Biochemist: How does an antibody grip a mostly helical surface where nonpolar side chains lie among acidic and basic ones? It has to cover the greasy parts without burying a charge unpartnered. That is the problem at this site on a DUF1840 domain-containing protein from Pseudomonadota.

The target sequence is: MAIITFKSPAAGDVIMFGKVARVLLEVIGKDPDDARGIVTVAQLPDAIAALRRAASEDKARAEAPPGDADEDDDAPRGMEGPVALWQRAAPLIELMQYALAEEQPVIWE

The starting antibody Fv is: VH: QVQLVQSGAEVKKPGASVKVSCKAFGYTFTDYWIHWVRQAPGQGLEWVGWINWNAGRTNYAQKFQGRVTMTRDTSISTAYMELSRLRSDDTAVYYCARAEIHEWALDIWGQGTMVTVSS VL: DIQMTQSPSSVSASVGDRVTIACRASESISDQLNWYQQRPGKAPQLLIYAADQLESGVPSRFSGSGSGTDFTLTINSLQPEDFATYYCQQGYGPQFTFGGGTKLEIK

The two are predicted to dock like this:
């Protein structure tokens, strides 16, 4: 599955590549292999908190001085390396905040 | 040199409305939320609400629901808070502050706008 | 609404002292707790976000801890410029609330 779409009645869809979506689903404690699922209203505050922590840690790592220019990196990450994850998380956090404010769930598929 | 600059002090009578502005300098608001927080003389901080810059969506504290309207004008990097049907206990300093979406903390604050409501 | 209870409401201490300020949430807010300093006549300034993350430019003598409902702000070597009122604030949402504040007076 190359594309994952996060949806809520509260806001417009957030679309991302499945590789990025799997990382974010794991961060919020969902099974990244589930083709579809739900973040309930009760789960949204903790999901948002988890995404914020991960985004902050990713941004801090991306802004650290480069250590080794020829570093071999096999770890999963966003489209353009570590900075891409925190940039990708921001729209999902925004969607979840709208959903929380309007007491609506967020689904993915 | 990022800063938020607010409009000047206002004196209003009960029943009137006030509109406070908050202009951003040194960056765009694009990925930020603008919060409004007030502080009555000698009292603590009280959250009024937020507006998302990109979508213009708002969320207000229950106490202010129906009396407050938050808007923004993206062409001049300015956010607004309008409070209607003013009463004496609305006398306070009103702050705007920004929150970066992934941090949700208020990292830059305006200087505050004193609103005095007296008969 | 999530109520935030700060204690003490005021404290008087000497330069060099260690001061601890408590903040308790009426329900779990995970790590979504921020701390602000407000010097007299000035706007508040962010000190700590996400319970324990020090904002850029804030002296290392400030630290935060806690998760769930109980949080603390610690100043490990009080300086004269630390005379201020301190506020906690929950960012768990969707409504946000501040604690009542703690006024720190330097002897």
């Amino acid at each position: 599955m190359a594309i994952i779409t996060f949806k809520s009645p509260a806001a417009g869809d957030v679309i991302m590549f499945g590789k990025v979506a799997r990382v974010l689903l794991e961060v919020i404690g969902k099974d990244p292999d589930d083709a579809r699922g739900i973040v309930t209203v009760a789960q949204l505050p903790d999901a948002i908190a988890a995404l914020r922590r991960a985004a902050s840690e990713d941004k801090a790592r991306a802004e650290a001085p480069p250590g080794d220019a020829d570093e071999d990196d096999d770890a999963p990450r966003g489209m353009e390396g570590p900075v891409a994850l925190w940039q990708r998380a921001a729209p999902l956090i925004e969607l979840m905040q709208y959903a929380l404010a309007e007491e609506q769930p967020v689904i993915w598929e | 040199q990022v800063q938020l600059v607010q409009s000047g002090a206002e004196v209003k009578k009960p029943g009137a409305s006030v509109k406070v502005s908050c202009k951003a300098f040194g960056y765009t608001f694009t990925d930020y939320w603008i919060h409004w927080v007030r502080q009555a003389p000698g009292q603590g901080l009280e959250w009024v609400g937020w507006i998302n810059w990109n979508a213009g969506r708002t969320n207000y504290a229950q106490k202010f629901q129906g009396r407050v309207t938050m808007t923004r004008d993206t062409s001049i990097s300015t956010a607004y808070m309008e409070l209607s049907r003013l009463r004496s206990d609305d006398t306070a300093v009103y702050y705007c502050a920004r929150a970066e979406i992934h941090e949700w903390a208020l990292d830059i604050w305006g200087q505050g706008t004193m609103v005095t409501v007296s008969s | 609404d999530i109520q935030m209870t700060q204690s003490p409401s005021s404290v008087s201490a000497s330069v060099g002292d260690r001061v601890t300020i408590a903040c308790r949430a009426s329900e779990s807010i995970s790590d979504q707790l921020n701390w602000y300093q407000q010097r007299p006549g000035k706007a508040p300034q962010l000190l700590i976000y996400a319970a324990d993350q020090l904002e850029s430019g804030v002296p290392s003598r400030f630290s935060g801890s806690g998760s769930g409902t109980d949080f603390t702000l610690t100043i490990n070597s009080l300086q004269p410029e630390d005379f201020a009122t301190y506020y906690c604030q929950q960012g768990y949402g969707p409504q946000f609330t501040f604690g009542g504040g703690t006024k720190l007076e330097i002897k």

Structural biologist: Every structure and every effect on binding here comes from computation, with no measurement behind it. I mark antibody residues HC or LC, for heavy or light chain, and unmarked residues are the target's. Numbering runs sequentially along each chain.

Biochemist: Take H to I at position 102 of HC, in CDR-H3. What happens?

Structural biologist: The histidine rests against A55 and W86. With the mutation, computed binding goes up, and this variant becomes the working design. Isoleucine contacts A55, S56 and A90, and a branched hydrocarbon probably suits this largely nonpolar patch better than a polar ring.

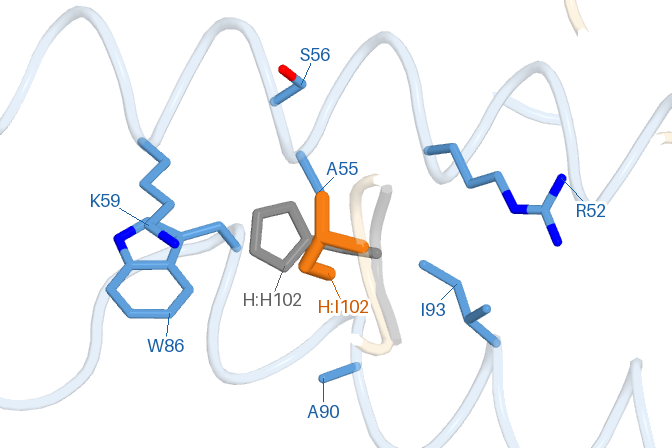
H to I at HC position 102, with the old side chain gray, the new one orange, and target residues including A55, S56, W86 and A90 blue. The close-ups each come from a single predicted structure, whose polar contacts are dashed; the text counts only contacts that most of the models share.

Biochemist: What about N to D at position 52 of HC, in CDR-H2?

Structural biologist: The asparagine hydrogen-bonds to E94 and Y98 and lies against the latter. The mutation is predicted to weaken binding, so it is dropped. Aspartate keeps the Y98 contacts but puts a negative charge beside E94, which likely repels it. HC I101 also loses touch with A90.

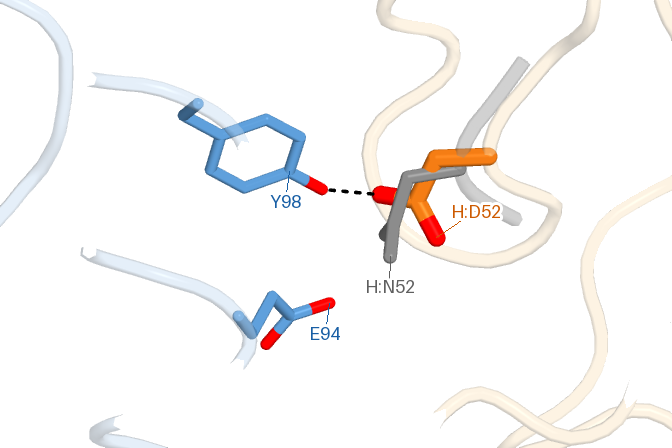
N to D at HC position 52, with target E94 and Y98.

Biochemist: And next door, W to P at position 53 of HC?

Structural biologist: That tryptophan has no consistent contact with the target. The predicted effect is positive, and the working design takes it on. Proline has no consistent contact either, while HC R57 loses its contact with A11, and HC I101 with A90. The contacts don't explain the gain, though proline might favor a useful loop shape.

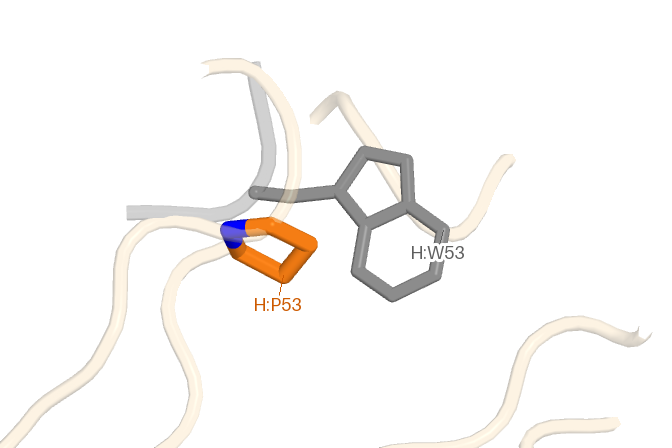
W to P at HC position 53, with no target residue near enough to draw.

Biochemist: How does S to V at position 30 of LC fare?

Structural biologist: This CDR-L1 serine only grazes D46 and A49. Computed binding goes down sharply, so serine stays. The variant cannot be placed reliably on the target, leaving the cause uncertain. Perhaps a branched, nonpolar group fits poorly beside the acidic D46.

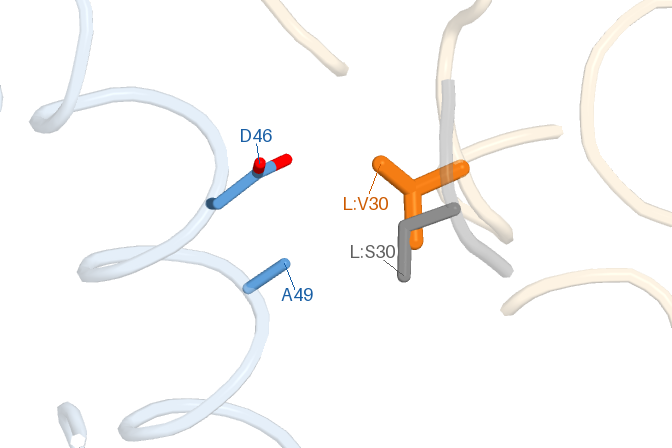
S to V at LC position 30, with target D46 and A49.

Biochemist: In CDR-H1, what comes of W to H at position 33 of HC?

Structural biologist: The tryptophan lies across E94, Q97 and Y98 and hydrogen-bonds to E94. Histidine is predicted to diminish binding greatly and is set aside. No trustworthy arrangement of the complex emerges, but I suspect the broad indole covers surface that a smaller ring cannot.

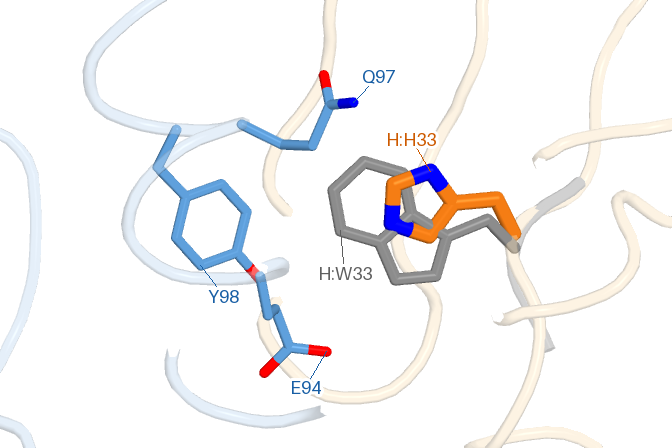
W to H at HC position 33, laid onto the earlier design's pose, with target E94, Q97 and Y98.

Biochemist: What about D to N at position 31 of LC, in CDR-L1?

Structural biologist: The aspartate forms a salt bridge with R53. The mutation is predicted to be beneficial and joins the working design. Asparagine rests against R53, and HC I101 gains contacts with A90 and Q97, while LC Q32 and the LC G91 backbone lose hydrogen bonds to R52. With so much shifting, no single contact clearly explains the gain.

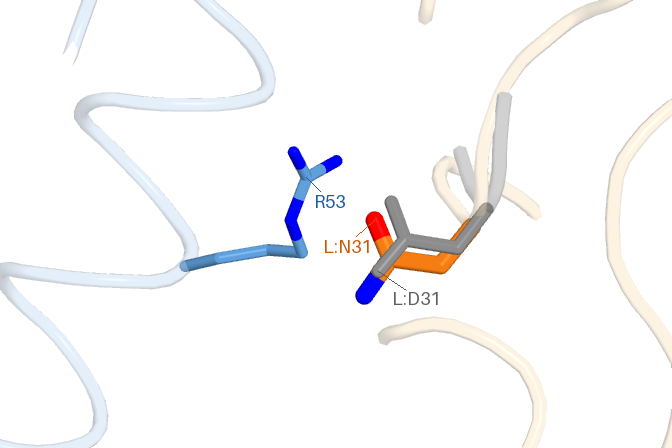
D to N at LC position 31, with target R53.

Biochemist: Back in CDR-H2, what does N to Y at position 52 of HC do?

Structural biologist: The asparagine still hydrogen-bonds to E94 and Y98. The predicted effect is strongly negative, so asparagine remains. The modelled complex is too uncertain to read, but a bulky ring probably cannot fit where the small amide reaches both partners.

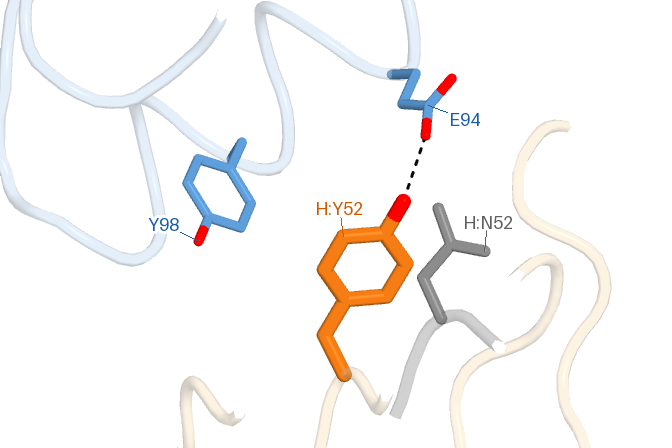
N to Y at HC position 52, with target E94 and Y98.

Biochemist: And E to K at position 103 of HC, in CDR-H3?

Structural biologist: The glutamate hydrogen-bonds to S56. Reversing its charge is predicted to boost binding, and lysine is carried forward. It finds no lasting partner, so direct contacts don't account for the result. A longer-range electrostatic effect is one possibility.

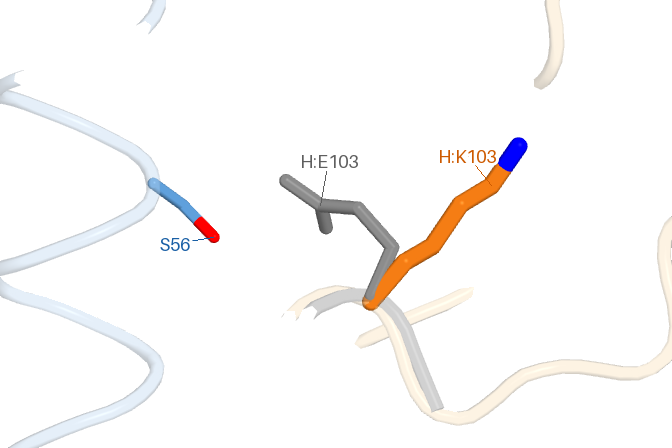
E to K at HC position 103, with target S56.

Biochemist: What follows from I to G at position 102 of HC?

Structural biologist: The isoleucine now nestles against A55, S56, W86 and A90. Glycine is predicted to be highly deleterious and is not kept. This variant has no dependable placement. Removing the side chain presumably uncovers the patch and may loosen the loop.

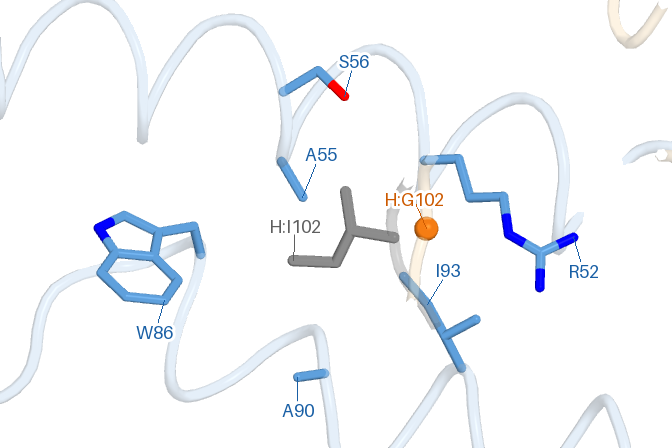
I to G at HC position 102, laid onto the earlier design's pose, with target residues including A55, S56, W86 and A90.

Biochemist: And its neighbor, I to V at position 101 of HC?

Structural biologist: This isoleucine touches A90, I93, E94 and Q97, with a backbone hydrogen bond to R52. The mutation is predicted to be neutral, so the working design stands. Valine keeps everything except the Q97 contact, which suggests that the extra carbon adds little.

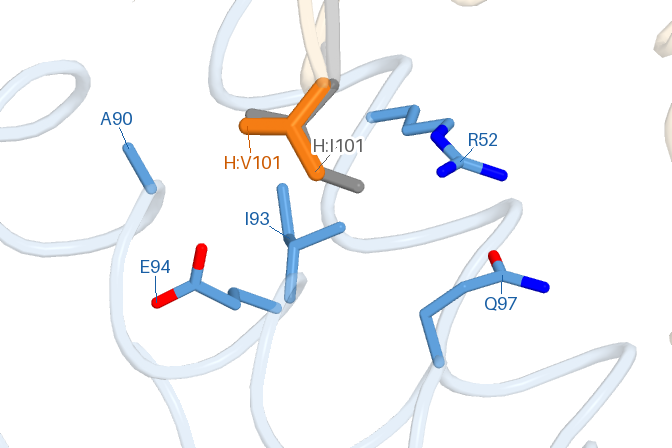
I to V at HC position 101, with target R52, A90, I93, E94 and Q97.

Biochemist: In CDR-L1, how about Q to S at position 32 of LC?

Structural biologist: The glutamine leans on A49. Computed binding is about unchanged, and glutamine stays. The shorter serine only just reaches A49, so that contact seems to matter little.

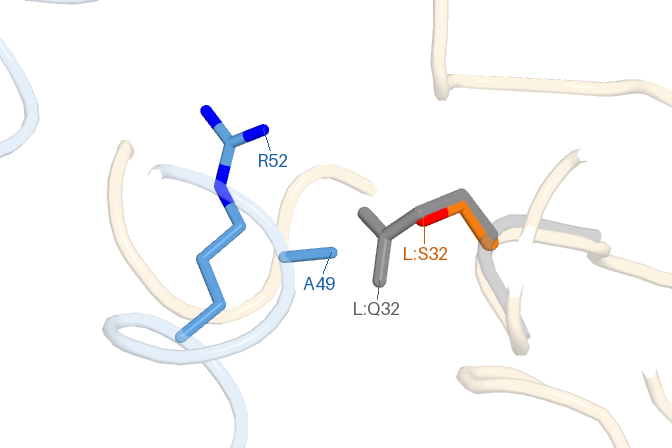
Q to S at LC position 32, with target A49 and R52.

Biochemist: And Q to M at position 32 of LC?

Structural biologist: Again the starting point is glutamine against A49. The predicted effect is negligible, and the mutation is not adopted. Methionine touches both A49 and R52, but extra contact here apparently earns little.

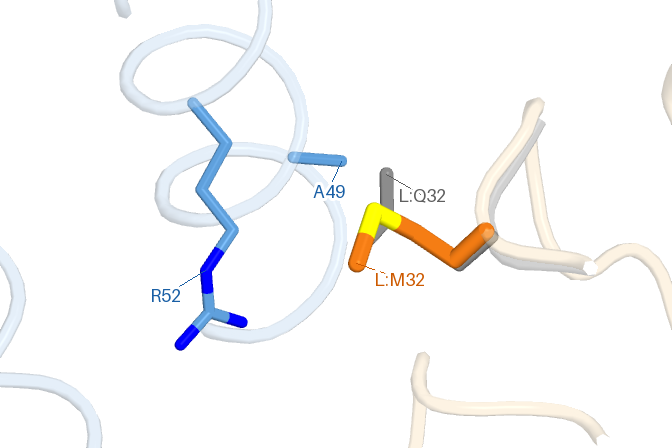
Q to M at LC position 32, with target A49 and R52.

Biochemist: What happens with N to D at position 31 of LC, restoring the starting residue?

Structural biologist: In the working design, the asparagine now merely brushes R53. Computed binding holds about level, so asparagine stays. Aspartate restores the salt bridge without evident benefit, perhaps because pairing the charges only repays the cost of shedding their water. The earlier preference for asparagine doesn't reappear in this background, which includes HC K103, and the contacts don't say why.

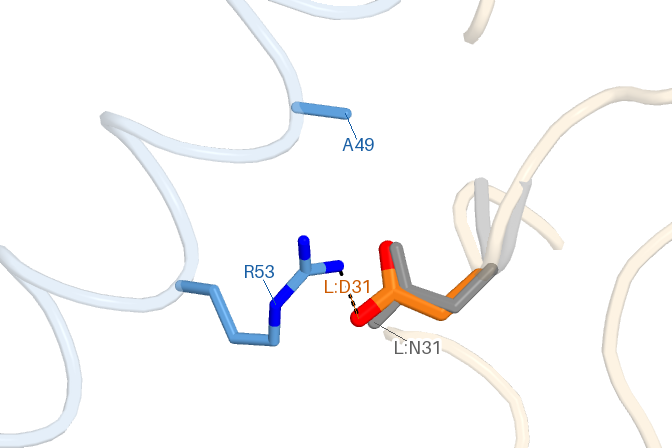
N to D at LC position 31, with target A49 and R53.

Biochemist: How does W to K at position 33 of HC turn out?

Structural biologist: The tryptophan covers E94, Q97 and Y98. Lysine is predicted to weaken binding severely and is discarded. It could in principle pair with E94, but no credible binding geometry appears. Together with the histidine result, this suggests that the site needs a large, flat surface.

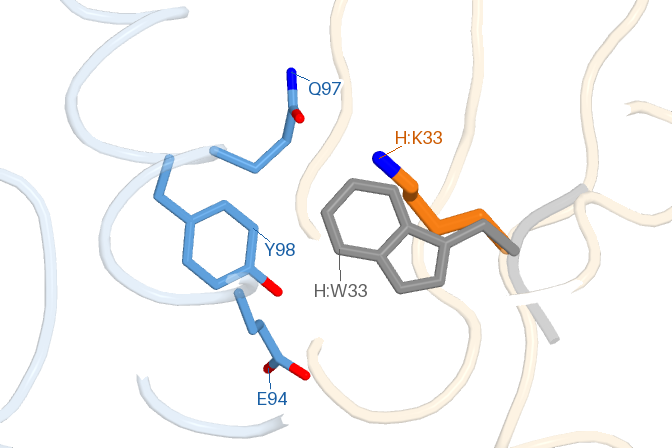
W to K at HC position 33, laid onto the earlier design's pose, with target E94, Q97 and Y98.

Biochemist: What about N to Y at position 31 of LC?

Structural biologist: The asparagine makes only glancing contact with R53. Tyrosine is predicted to be neutral, leaving the working design as it is. Its ring lies against R53, but amide, acid and aromatic all fare alike in this background, so the position looks permissive.

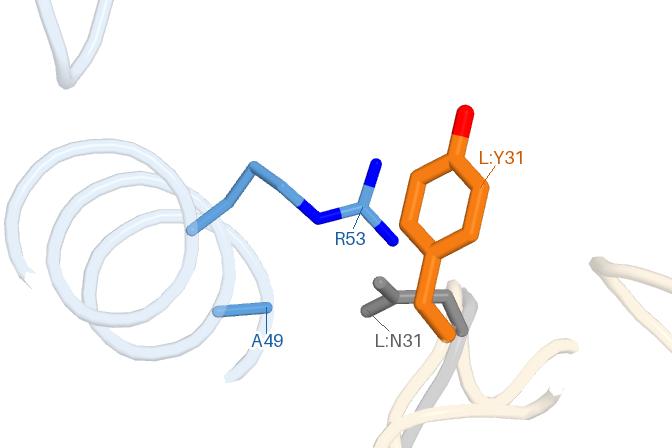
N to Y at LC position 31, with target A49 and R53.

Biochemist: In CDR-H3, what does W to L at position 104 of HC do?

Structural biologist: The tryptophan spans R52 and Q97. Computed binding goes down steeply, and tryptophan is retained. Leucine reaches only R52, and HC I101 loses A90 and Q97, although HC E100 gains a salt bridge with K59. Hydrophobicity alone seems insufficient without the indole's reach.

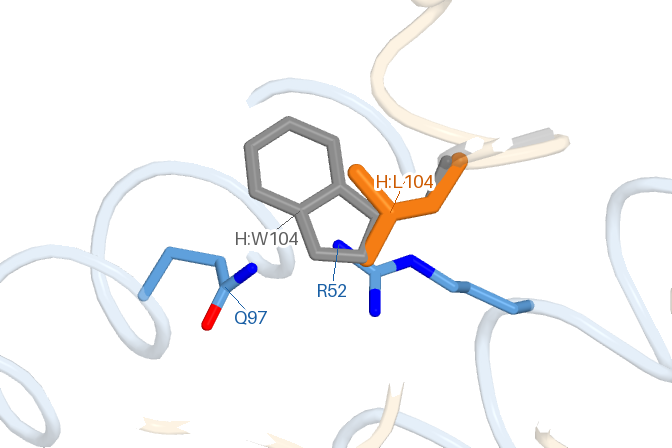
W to L at HC position 104, with target R52 and Q97.

Biochemist: And W to Q at position 104 of HC?

Structural biologist: This replaces the same ring against R52 and Q97. It is predicted to diminish binding greatly, so tryptophan stays again. The antibody's placement is unresolved, but a flexible amide probably cannot stand in for a wide aromatic face either.

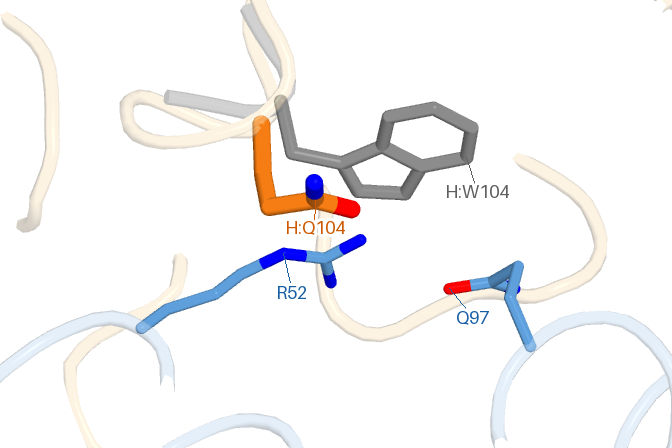
W to Q at HC position 104, laid onto the earlier design's pose, with target R52 and Q97.

Biochemist: Which variant comes out best overall?

Structural biologist: The working design with HC P53, HC I102, HC K103 and LC N31. Its computed binding is far stronger than that of the start, and its interface is predicted with confidence.

Its sequence is: VH: QVQLVQSGAEVKKPGASVKVSCKAFGYTFTDYWIHWVRQAPGQGLEWVGWINPNAGRTNYAQKFQGRVTMTRDTSISTAYMELSRLRSDDTAVYYCARAEIIKWALDIWGQGTMVTVSS VL: DIQMTQSPSSVSASVGDRVTIACRASESISNQLNWYQQRPGKAPQLLIYAADQLESGVPSRFSGSGSGTDFTLTINSLQPEDFATYYCQQGYGPQFTFGGGTKLEIK

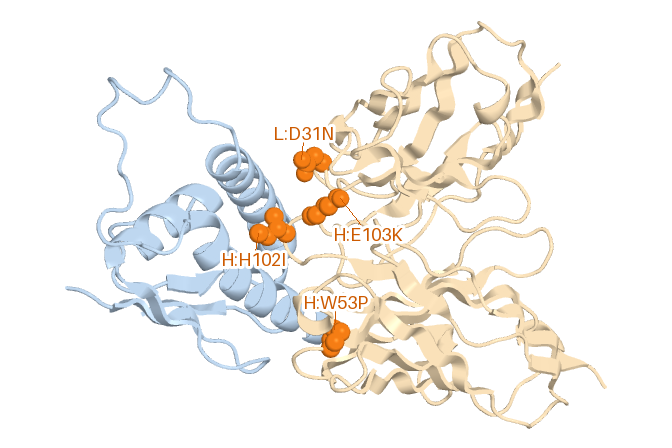
The whole final complex, with the target pale blue, the antibody pale orange and the side chains that differ from the start as orange spheres.

Biochemist: So what does this target want from a binder?

Structural biologist: The predictions favor an interface carried mainly by the heavy chain. They favor tryptophan at HC 33, over E94, Q97 and Y98, and at HC 104, against R52 and Q97. Branched aliphatic residues suit the patch around A90: isoleucine at HC 102, and isoleucine or valine at HC 101. At HC 52, the preference is for a small neutral amide that hydrogen-bonds to E94 and Y98. HC P53 and HC K103 are favored without consistent target contacts.

Around that core, HC R57 pairs with E102, HC W50 touches Y98 and A101, LC Y92 meets P45 and D46, and LC P94 meets L100, though no variant tests their importance. LC 31 and 32 tolerate varied side chains, and added contacts there bring no clear predicted gain.

The predictions argue against shrinking either key tryptophan, stripping HC 102 to glycine, putting an acid or a bulky ring at HC 52, and replacing LC S30 with valine, however light that serine's contact looks.